# Designing a minibinder against an AAA domain-containing protein

Target, an AAA domain-containing protein: MASIVREVVEMNPYKMVIAVANQKGGCAKTTTAVNLAAALSKGSKKQNLPPAKVLLIDLDPQGNCATSFGVEKKKVKRTAYDLLTNDTGEELPLMEEYLISPQTLTDSMQDAWSMRNGGKAAPDNLKVDNLWLLPSDIHLSGAEIELSHKIGRETRLREALAPIIDNFDYIIIDTPPSLGLLSINAMCAANWVMGSSSGRVLCPRRF

Starting binder: MFIWKAKLKGRKLIVKIDEISGVSLETAKFIALFQVLLQIKAGRFKKEMEGKTVTITLSEKKVKEVKERKLPFLE

Predicted starting complex, target first:
């Protein structure tokens, strides 16, 4: 087994926005993104790391981050599509109006577990406390066309996140598999990119 | 269970992964990386790293690779 040899990184310790891209070796990219977000949100008693506040963003139109938590897509009001395509000048409170809260994720996980287990009450430890989700929307596939002629089309996600970026210790972005405007928005927002099975992490932007 | 240790030697931060349970090696490396970055943000190694560019190296010892799967609490 090859060890990771070395990574040279100039870091901005104030931002941890991580784009999860291309996975090799049969790993499902969405499962990796969900596991990373969940693990970071739980912290580690052994490492004296308290739970961290994590935002998981699903930018894949075919994405299933929400279903990983048992969230029914029909009950979702607003998604990444609505956030990226908002041209009204109205700034809805992102935390309250777009993000699925840790309590809602927990309730959905517990309900889904109970349904699979004969109506039994879900285990007390089946929960998330510090993880928020911005879910995807099938209409994201059309956002590239809707935004194609607009100035600032590459930076809309970064700009939308700016008011809340300090609310989170980590922001994890599950990117679409295609190389297009959605992937560009993810890369412009992120200061870390996870993608290669070589174990390298690249910083796509300077601050 | 997933455990890592970090030591700073000069301008090299060496992060070793000692154990893996429930996630792939690649996922474990990224968890360790971002957890150590959070510790640095909170002040770990602040004095030693002041004014320097630090290289972070991830390595593993006695790690049994497993395929990535959903964590049990997400099934």

Every structure and effect described here is predicted by computation rather than measured.

## The binder's first helix

Problem: Is a candidate that changes binder glutamine 35 to methionine predicted to bind more strongly than the starting design, the initial baseline?

Solution: No, it is predicted to be far weaker. Gln35, in the first helix, rests against target Leu40 and Leu49. Methionine might seem suited to these leucines, yet the candidate cannot be placed reliably on the target.

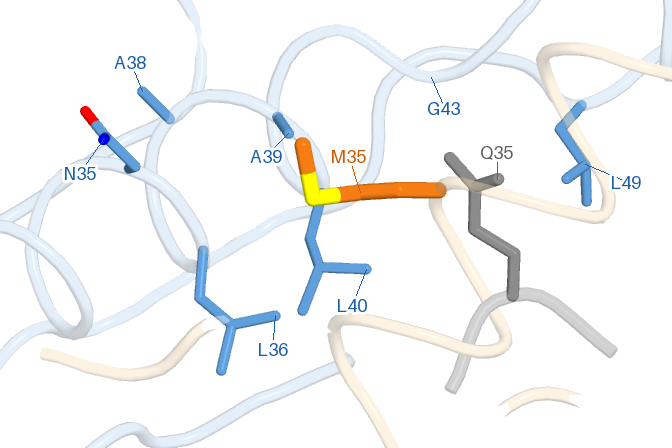
Binder glutamine 35 (gray) to methionine (orange), overlaid on the earlier pose, with target residues including Leu40 and Leu49 in blue. The close-ups each come from a single predicted structure, whose polar contacts are dashed; the discussion ignores those that don't recur across predictions.

Problem: What does changing binder leucine 38 to tyrosine do to predicted binding?

Solution: It strengthens it, and this candidate becomes the baseline. Leu38 lies against target Asp169 and Tyr170. Tyrosine keeps both contacts and adds a hydrogen bond to Asp169, so a ring with a polar tip probably suits this partly polar patch. The gain comes even though binder Phe34 stops packing against target Leu40 and Tyr170.

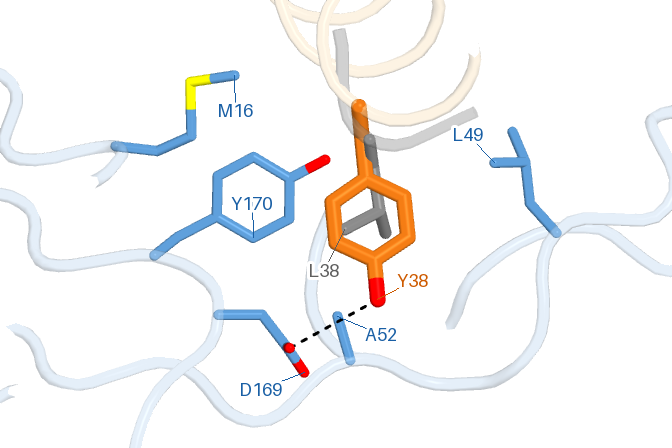
Binder leucine 38 to tyrosine, with target Met16, Asp169 and Tyr170.

Problem: Is predicted binding gained or reduced by changing binder phenylalanine 30 to leucine, phenylalanine 34 to valine and arginine 69 to glutamate?

Solution: Greatly reduced, and the model finds no dependable arrangement. In the baseline, both helix phenylalanines touch target Met194 and Val201, and Phe34 also reaches target Ile18 and Trp192. The binder's loop residue Arg69 makes a backbone hydrogen bond to target Asn35. Lost hydrophobic bulk or the reversed charge could be responsible, but this candidate cannot separate them.

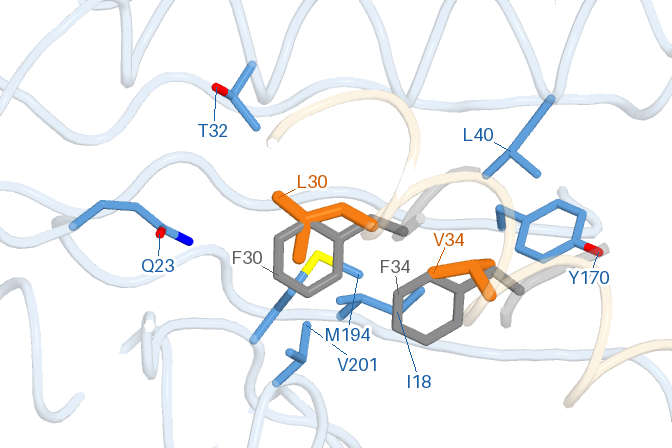
Binder phenylalanine 34 to valine and phenylalanine 30 to leucine, with target Ile18, Met194 and Val201.

Problem: With binder Tyr38 in place, does changing glutamine 35 to methionine give a worse predicted binder than the baseline?

Solution: Yes, far worse again. Met35 keeps glutamine's contacts with target Leu40 and Leu49 and adds target Gly43, but the binder shifts. Its Gln39 and Lys41 lose hydrogen bonds to the backbones of target Gln47 and Tyr14, respectively. Glutamine may help seat the helix in a way methionine cannot.

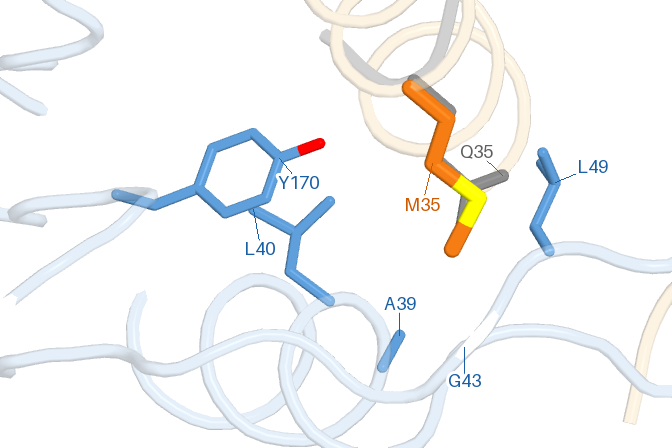
Binder glutamine 35 to methionine, with target Leu40, Gly43 and Leu49.

Problem: A candidate changing binder phenylalanine 30 to leucine is predicted to bind about as well as the baseline. True or false?

Solution: True, and the baseline stays. Leucine retains target Met194 and exchanges target Val201 for Leu36, so a smaller hydrophobic side chain appears sufficient. The earlier triple replacement therefore probably suffers from binder Val34, Glu69 or a combined effect.

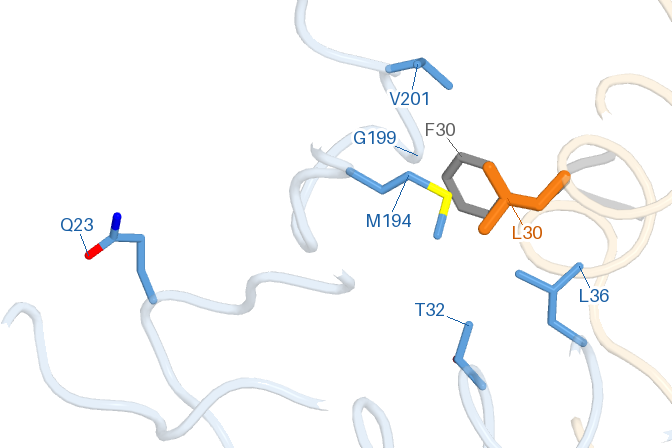
Binder phenylalanine 30 to leucine, with target Leu36, Met194 and Val201.

## The binder's first strand

Problem: Is the candidate changing binder phenylalanine 2 to valine a stronger predicted binder?

Solution: Yes, stronger, and it becomes the baseline. Phe2 has no persistent target contact, and Val2 only grazes target Gln47. Elsewhere, binder Phe34 regains target Leu40, while binder Leu71 stops packing against target Asn35. Valine's preference for strands may help, but the direct contacts explain little.

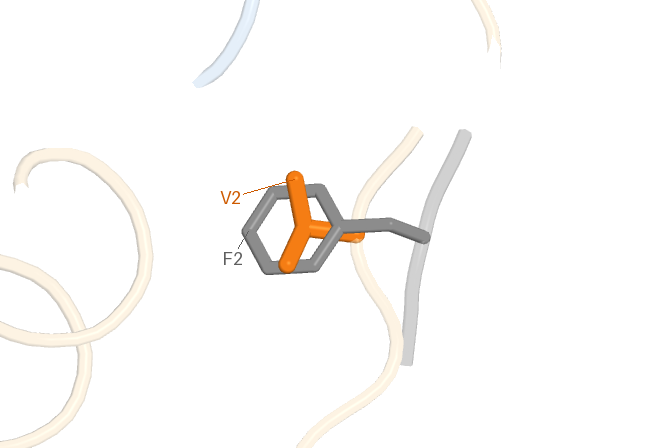
Binder phenylalanine 2 to valine, with no target residue near enough to show.

Problem: What does changing binder isoleucine 3 to aspartate do to modelled binding?

Solution: Nothing notable, so the baseline stands. Both side chains lie against target Lys46. The binder shifts, gaining contacts with target Trp192, Asn48 and Gln47 but losing hydrogen bonds to target Tyr170 and Asn35. These changes may roughly cancel.

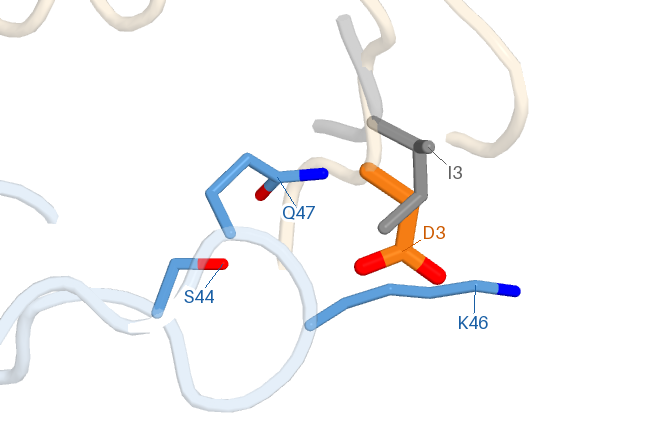
Binder isoleucine 3 to aspartate, with target Ser44, Lys46 and Gln47.

## The helices and the C-terminal tail

Problem: Is predicted binding gained or reduced by changing binder leucine 33 to lysine?

Solution: Reduced. Leu33, in the first helix, touches target Val201. Lysine instead meets target Trp192 and forms a salt bridge with target Glu7, while hydrogen bonds appear elsewhere to target Ser3 and Val9. These additions apparently do not repay the lost hydrophobic contact, perhaps because drawing charged groups out of water is costly.

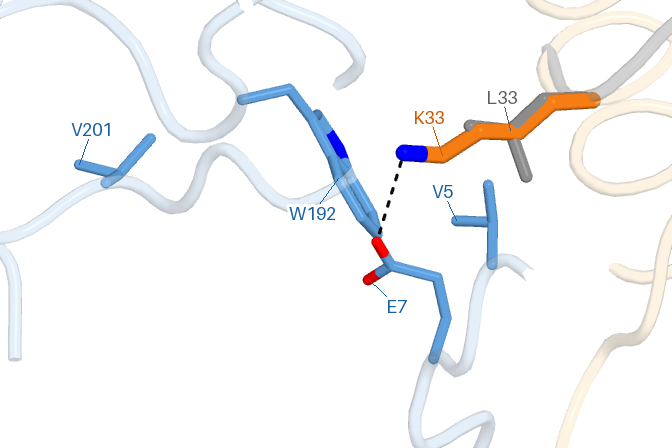
Binder leucine 33 to lysine, with target Glu7, Trp192 and Val201.

Problem: Is the binder predicted to be worse than the baseline after changing its isoleucine 56 to glutamate, glutamate 68 to leucine and glutamate 75 to aspartate?

Solution: Yes, far worse, and its placement becomes uncertain. Binder Glu68, in the second helix, touches target Thr31 and hydrogen-bonds to target Asn35, a bond leucine's side chain cannot make. Binder Ile56 and Glu75 have no lasting target contacts, though a charge at strand position 56 might disturb the fold. No single replacement can be blamed.

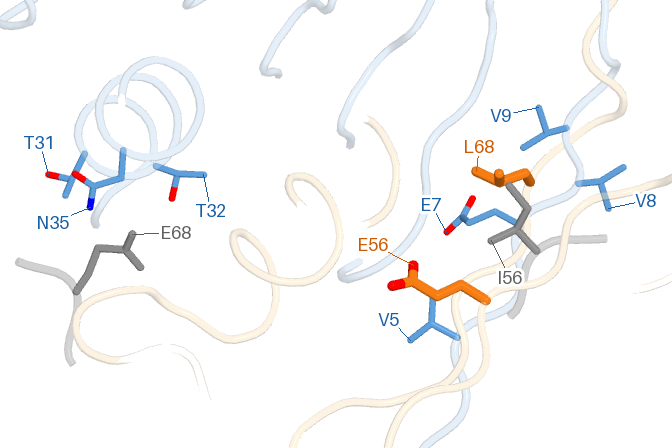
Binder glutamate 68 to leucine and isoleucine 56 to glutamate, overlaid on the earlier pose, with target Val8, Thr31 and Asn35.

Problem: Changing binder glutamate 75 to lysine leaves predicted binding about equal to the baseline's. True or false?

Solution: True, and the replacement is not kept. Neither side chain at the binder's tip engages the target consistently, which probably explains why even a charge reversal is tolerated.

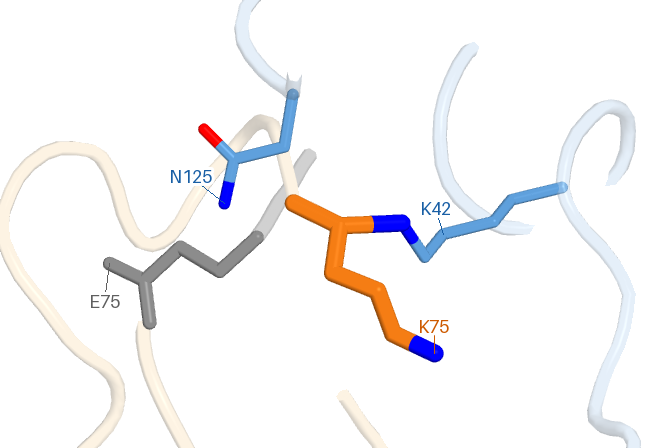
Binder glutamate 75 to lysine, with target Lys42 and Asn125.

Problem: Does changing binder valine 2 to isoleucine, glutamine 35 to alanine and glutamate 75 to leucine give a stronger predicted binder?

Solution: No, a far weaker one, with no trustworthy model of the complex. In the baseline, Val2 just brushes target Gln47, Glu75 has no regular partner, and Gln35 sits against target Leu40 and Leu49. The methionine results make the loss of Gln35 the leading suspect, although alanine is not tested alone.

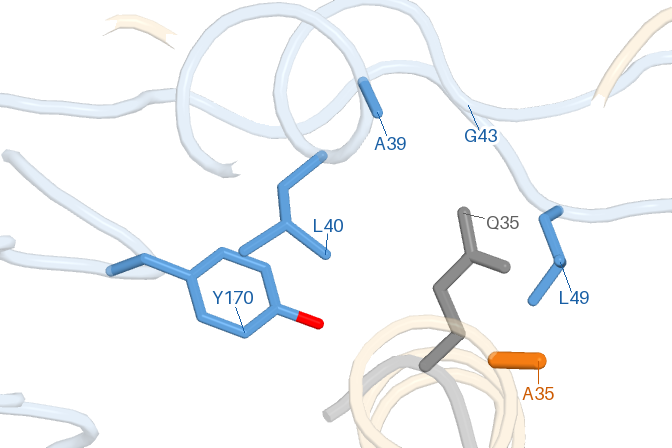
Binder glutamine 35 to alanine, overlaid on the earlier pose, with target Leu40 and Leu49.

## The strands and the loop after the first helix

Problem: What does changing binder isoleucine 3 to aspartate, aspartate 18 to glutamate and phenylalanine 45 to isoleucine do to predicted binding?

Solution: It strengthens it, and all three replacements enter the baseline. The binder repositions, and its Asp3 adds a salt bridge to the existing contact with target Lys46, plus a hydrogen bond to target Gln47. Binder Ile45 reaches target Trp192, whereas Phe45 has no stable contact. Strand position 18 remains unengaged.

Elsewhere, binder Phe34 gains target Leu36 and binder Tyr38 gains target Met16, though hydrogen bonds to target Tyr170 and Asn35 disappear. Since Asp3 alone is neutral, the benefit seems to require at least one of its companions.

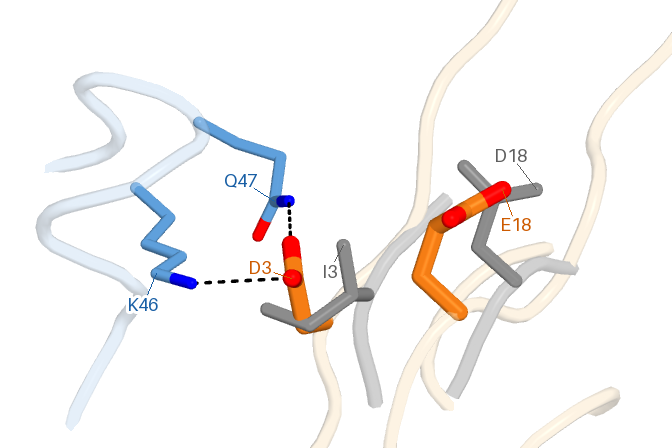
Binder isoleucine 3 to aspartate and aspartate 18 to glutamate, with target Lys46 and Gln47.

Problem: Is computed binding gained or reduced by changing binder lysine 47 to isoleucine?

Solution: Neither, so lysine stays. From the third strand, Lys47 hydrogen-bonds to the backbone of target Gly199 and touches target Arg200 and Val201. Isoleucine trades these for target Trp192, while binder Glu26 takes up a bond to that same backbone, possibly compensating.

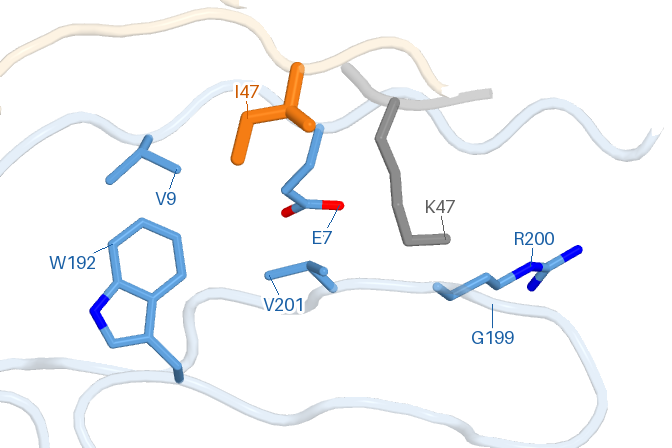
Binder lysine 47 to isoleucine, with target Trp192, Gly199, Arg200 and Val201.

Problem: Is the candidate changing binder isoleucine 45 to valine expected to bind worse than the baseline?

Solution: No, about the same, and the baseline is unchanged. The shorter side chain loses this loop position's contact with target Trp192, suggesting that the contact contributes little by itself.

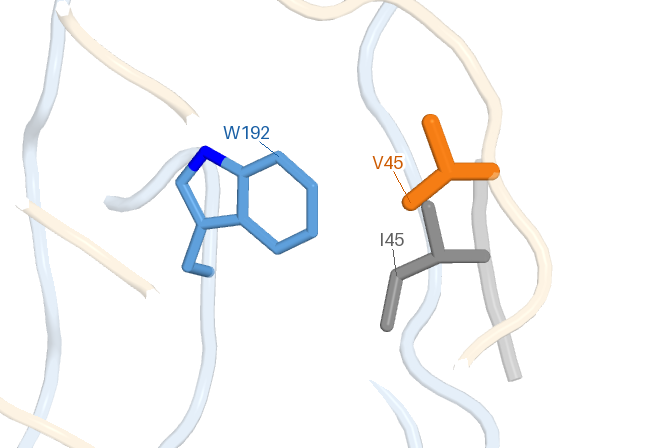
Binder isoleucine 45 to valine, with target Trp192.

## Around the end of the first helix

Problem: The baseline and a candidate changing binder leucine 37 to phenylalanine are predicted to bind about equally. True or false?

Solution: False; the candidate is predicted to bind worse. Both side chains press against target Met16 and Trp192. Binder Ile45 loses its contact with that tryptophan, but the same loss is harmless with Val45. The contacts leave the result unexplained, though the rigid ring may fit less comfortably.

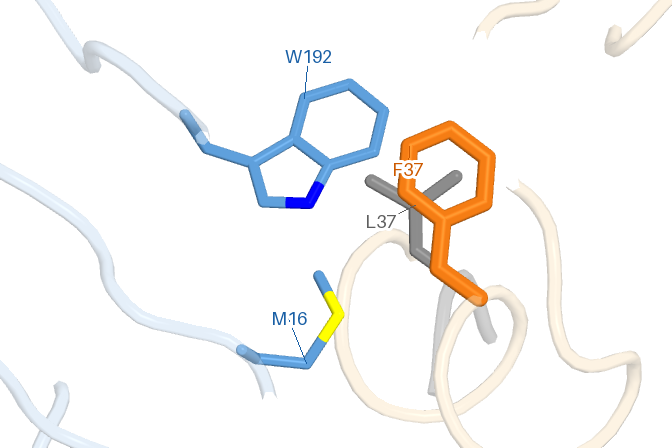
Binder leucine 37 to phenylalanine, with target Met16 and Trp192.

Problem: Is the candidate changing binder lysine 41 to tryptophan a stronger predicted binder?

Solution: No, it does about as well and is not carried forward. This loop position switches from target Tyr14 to Pro13, while binder Asp3 loses its bond to target Gln47 and binder Phe30 and Lys47 leave target Val201. The large ring seems to offer no net advantage.

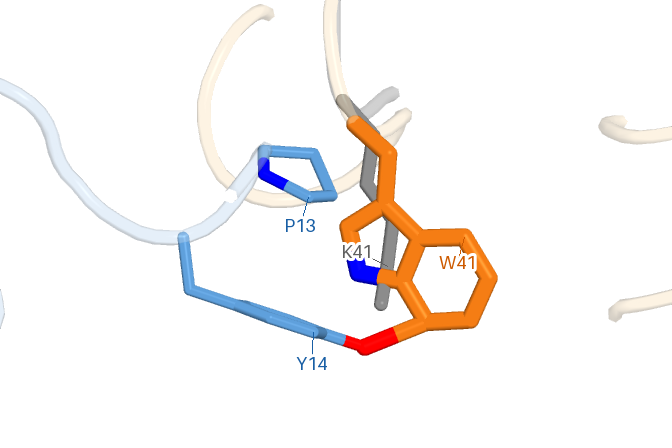
Binder lysine 41 to tryptophan, with target Pro13 and Tyr14.

Problem: What does changing binder glutamine 39 to aspartate do to predicted binding?

Solution: It weakens it greatly. Either residue touches target Leu49, so the contacts do not account for the drop. Plausibly, a short charged side chain is unfavorable beside leucine, and aspartate also tends to support helices less well than glutamine.

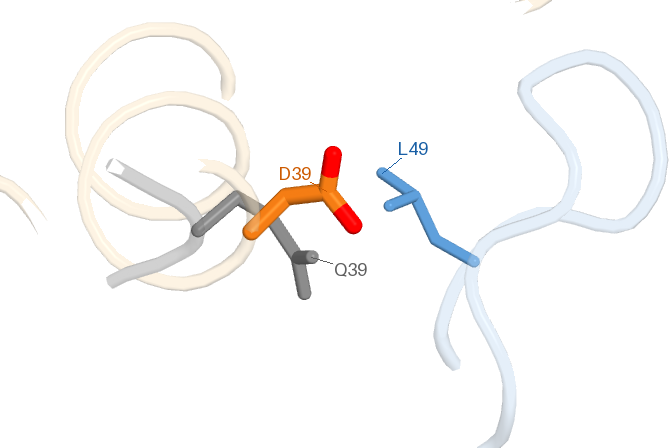
Binder glutamine 39 to aspartate, with target Leu49.

Problem: Is modelled binding gained or reduced by changing binder glycine 43 to valine?

Solution: Neither; it holds steady, and glycine stays. Gly43 only skims target Trp192 and Cys203. Valine leans on target Tyr14 instead, while binder Asp3 loses its hydrogen bond to target Gln47. The loop apparently accommodates the added bulk without benefit.

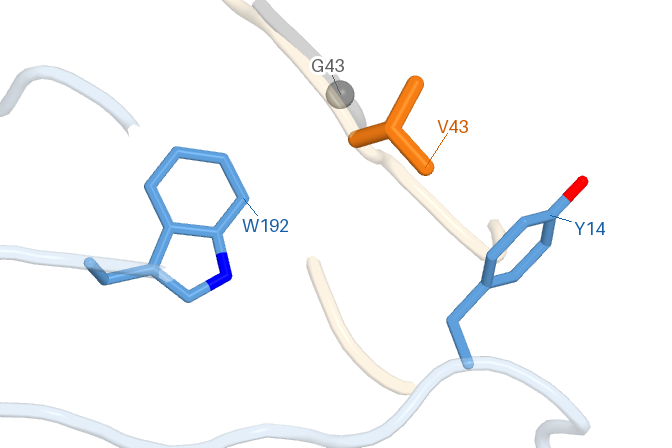
Binder glycine 43 to valine, with target Tyr14 and Trp192.

## The whole interface

The best candidate combines binder phenylalanine 2 to valine, isoleucine 3 to aspartate, aspartate 18 to glutamate, leucine 38 to tyrosine and phenylalanine 45 to isoleucine. It is predicted to bind far better than the starting design, with a confidently modelled interface.

Its sequence: MVDWKAKLKGRKLIVKIEEISGVSLETAKFIALFQVLYQIKAGRIKKEMEGKTVTITLSEKKVKEVKERKLPFLE

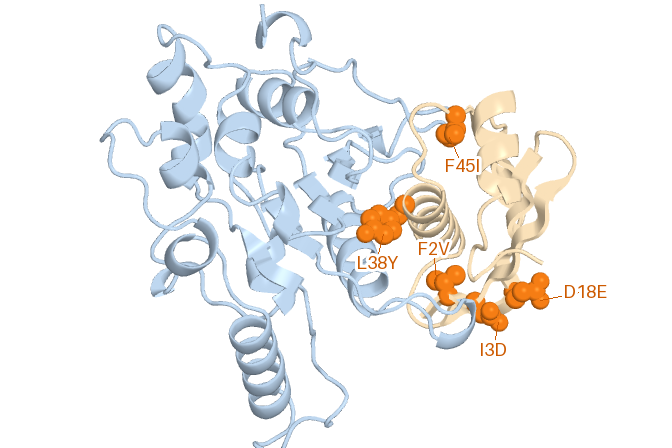
The whole final complex, with the target pale blue, the binder pale orange and side chains that differ from the start as orange spheres.

The predictions favor a binder helix that presents a hydrophobic face to target Met16, Ile18, Leu36, Trp192, Met194 and Val201. Binder Phe30, Ile31, Phe34 and Leu37 supply it, although Ile31 is untested and Phe34 is never replaced alone. Position 30 accepts leucine, while leucine is preferred over lysine at 33 and over phenylalanine at 37.

Beside that face, the predictions favor binder glutamines at 35 and 39, against target Leu49, and a tyrosine at 38 that can hydrogen-bond to target Asp169. The clearest replacements to avoid are methionine at 35 and aspartate at 39.

On the binder's first strand, valine is favored over phenylalanine at 2. Asp3 can pair with target Lys46, but accompanies a predicted gain only alongside binder Glu18 and Ile45. Binder positions 41, 43, 45, 47 and 75 tolerate the single replacements tried, so they appear to offer more freedom than the first helix.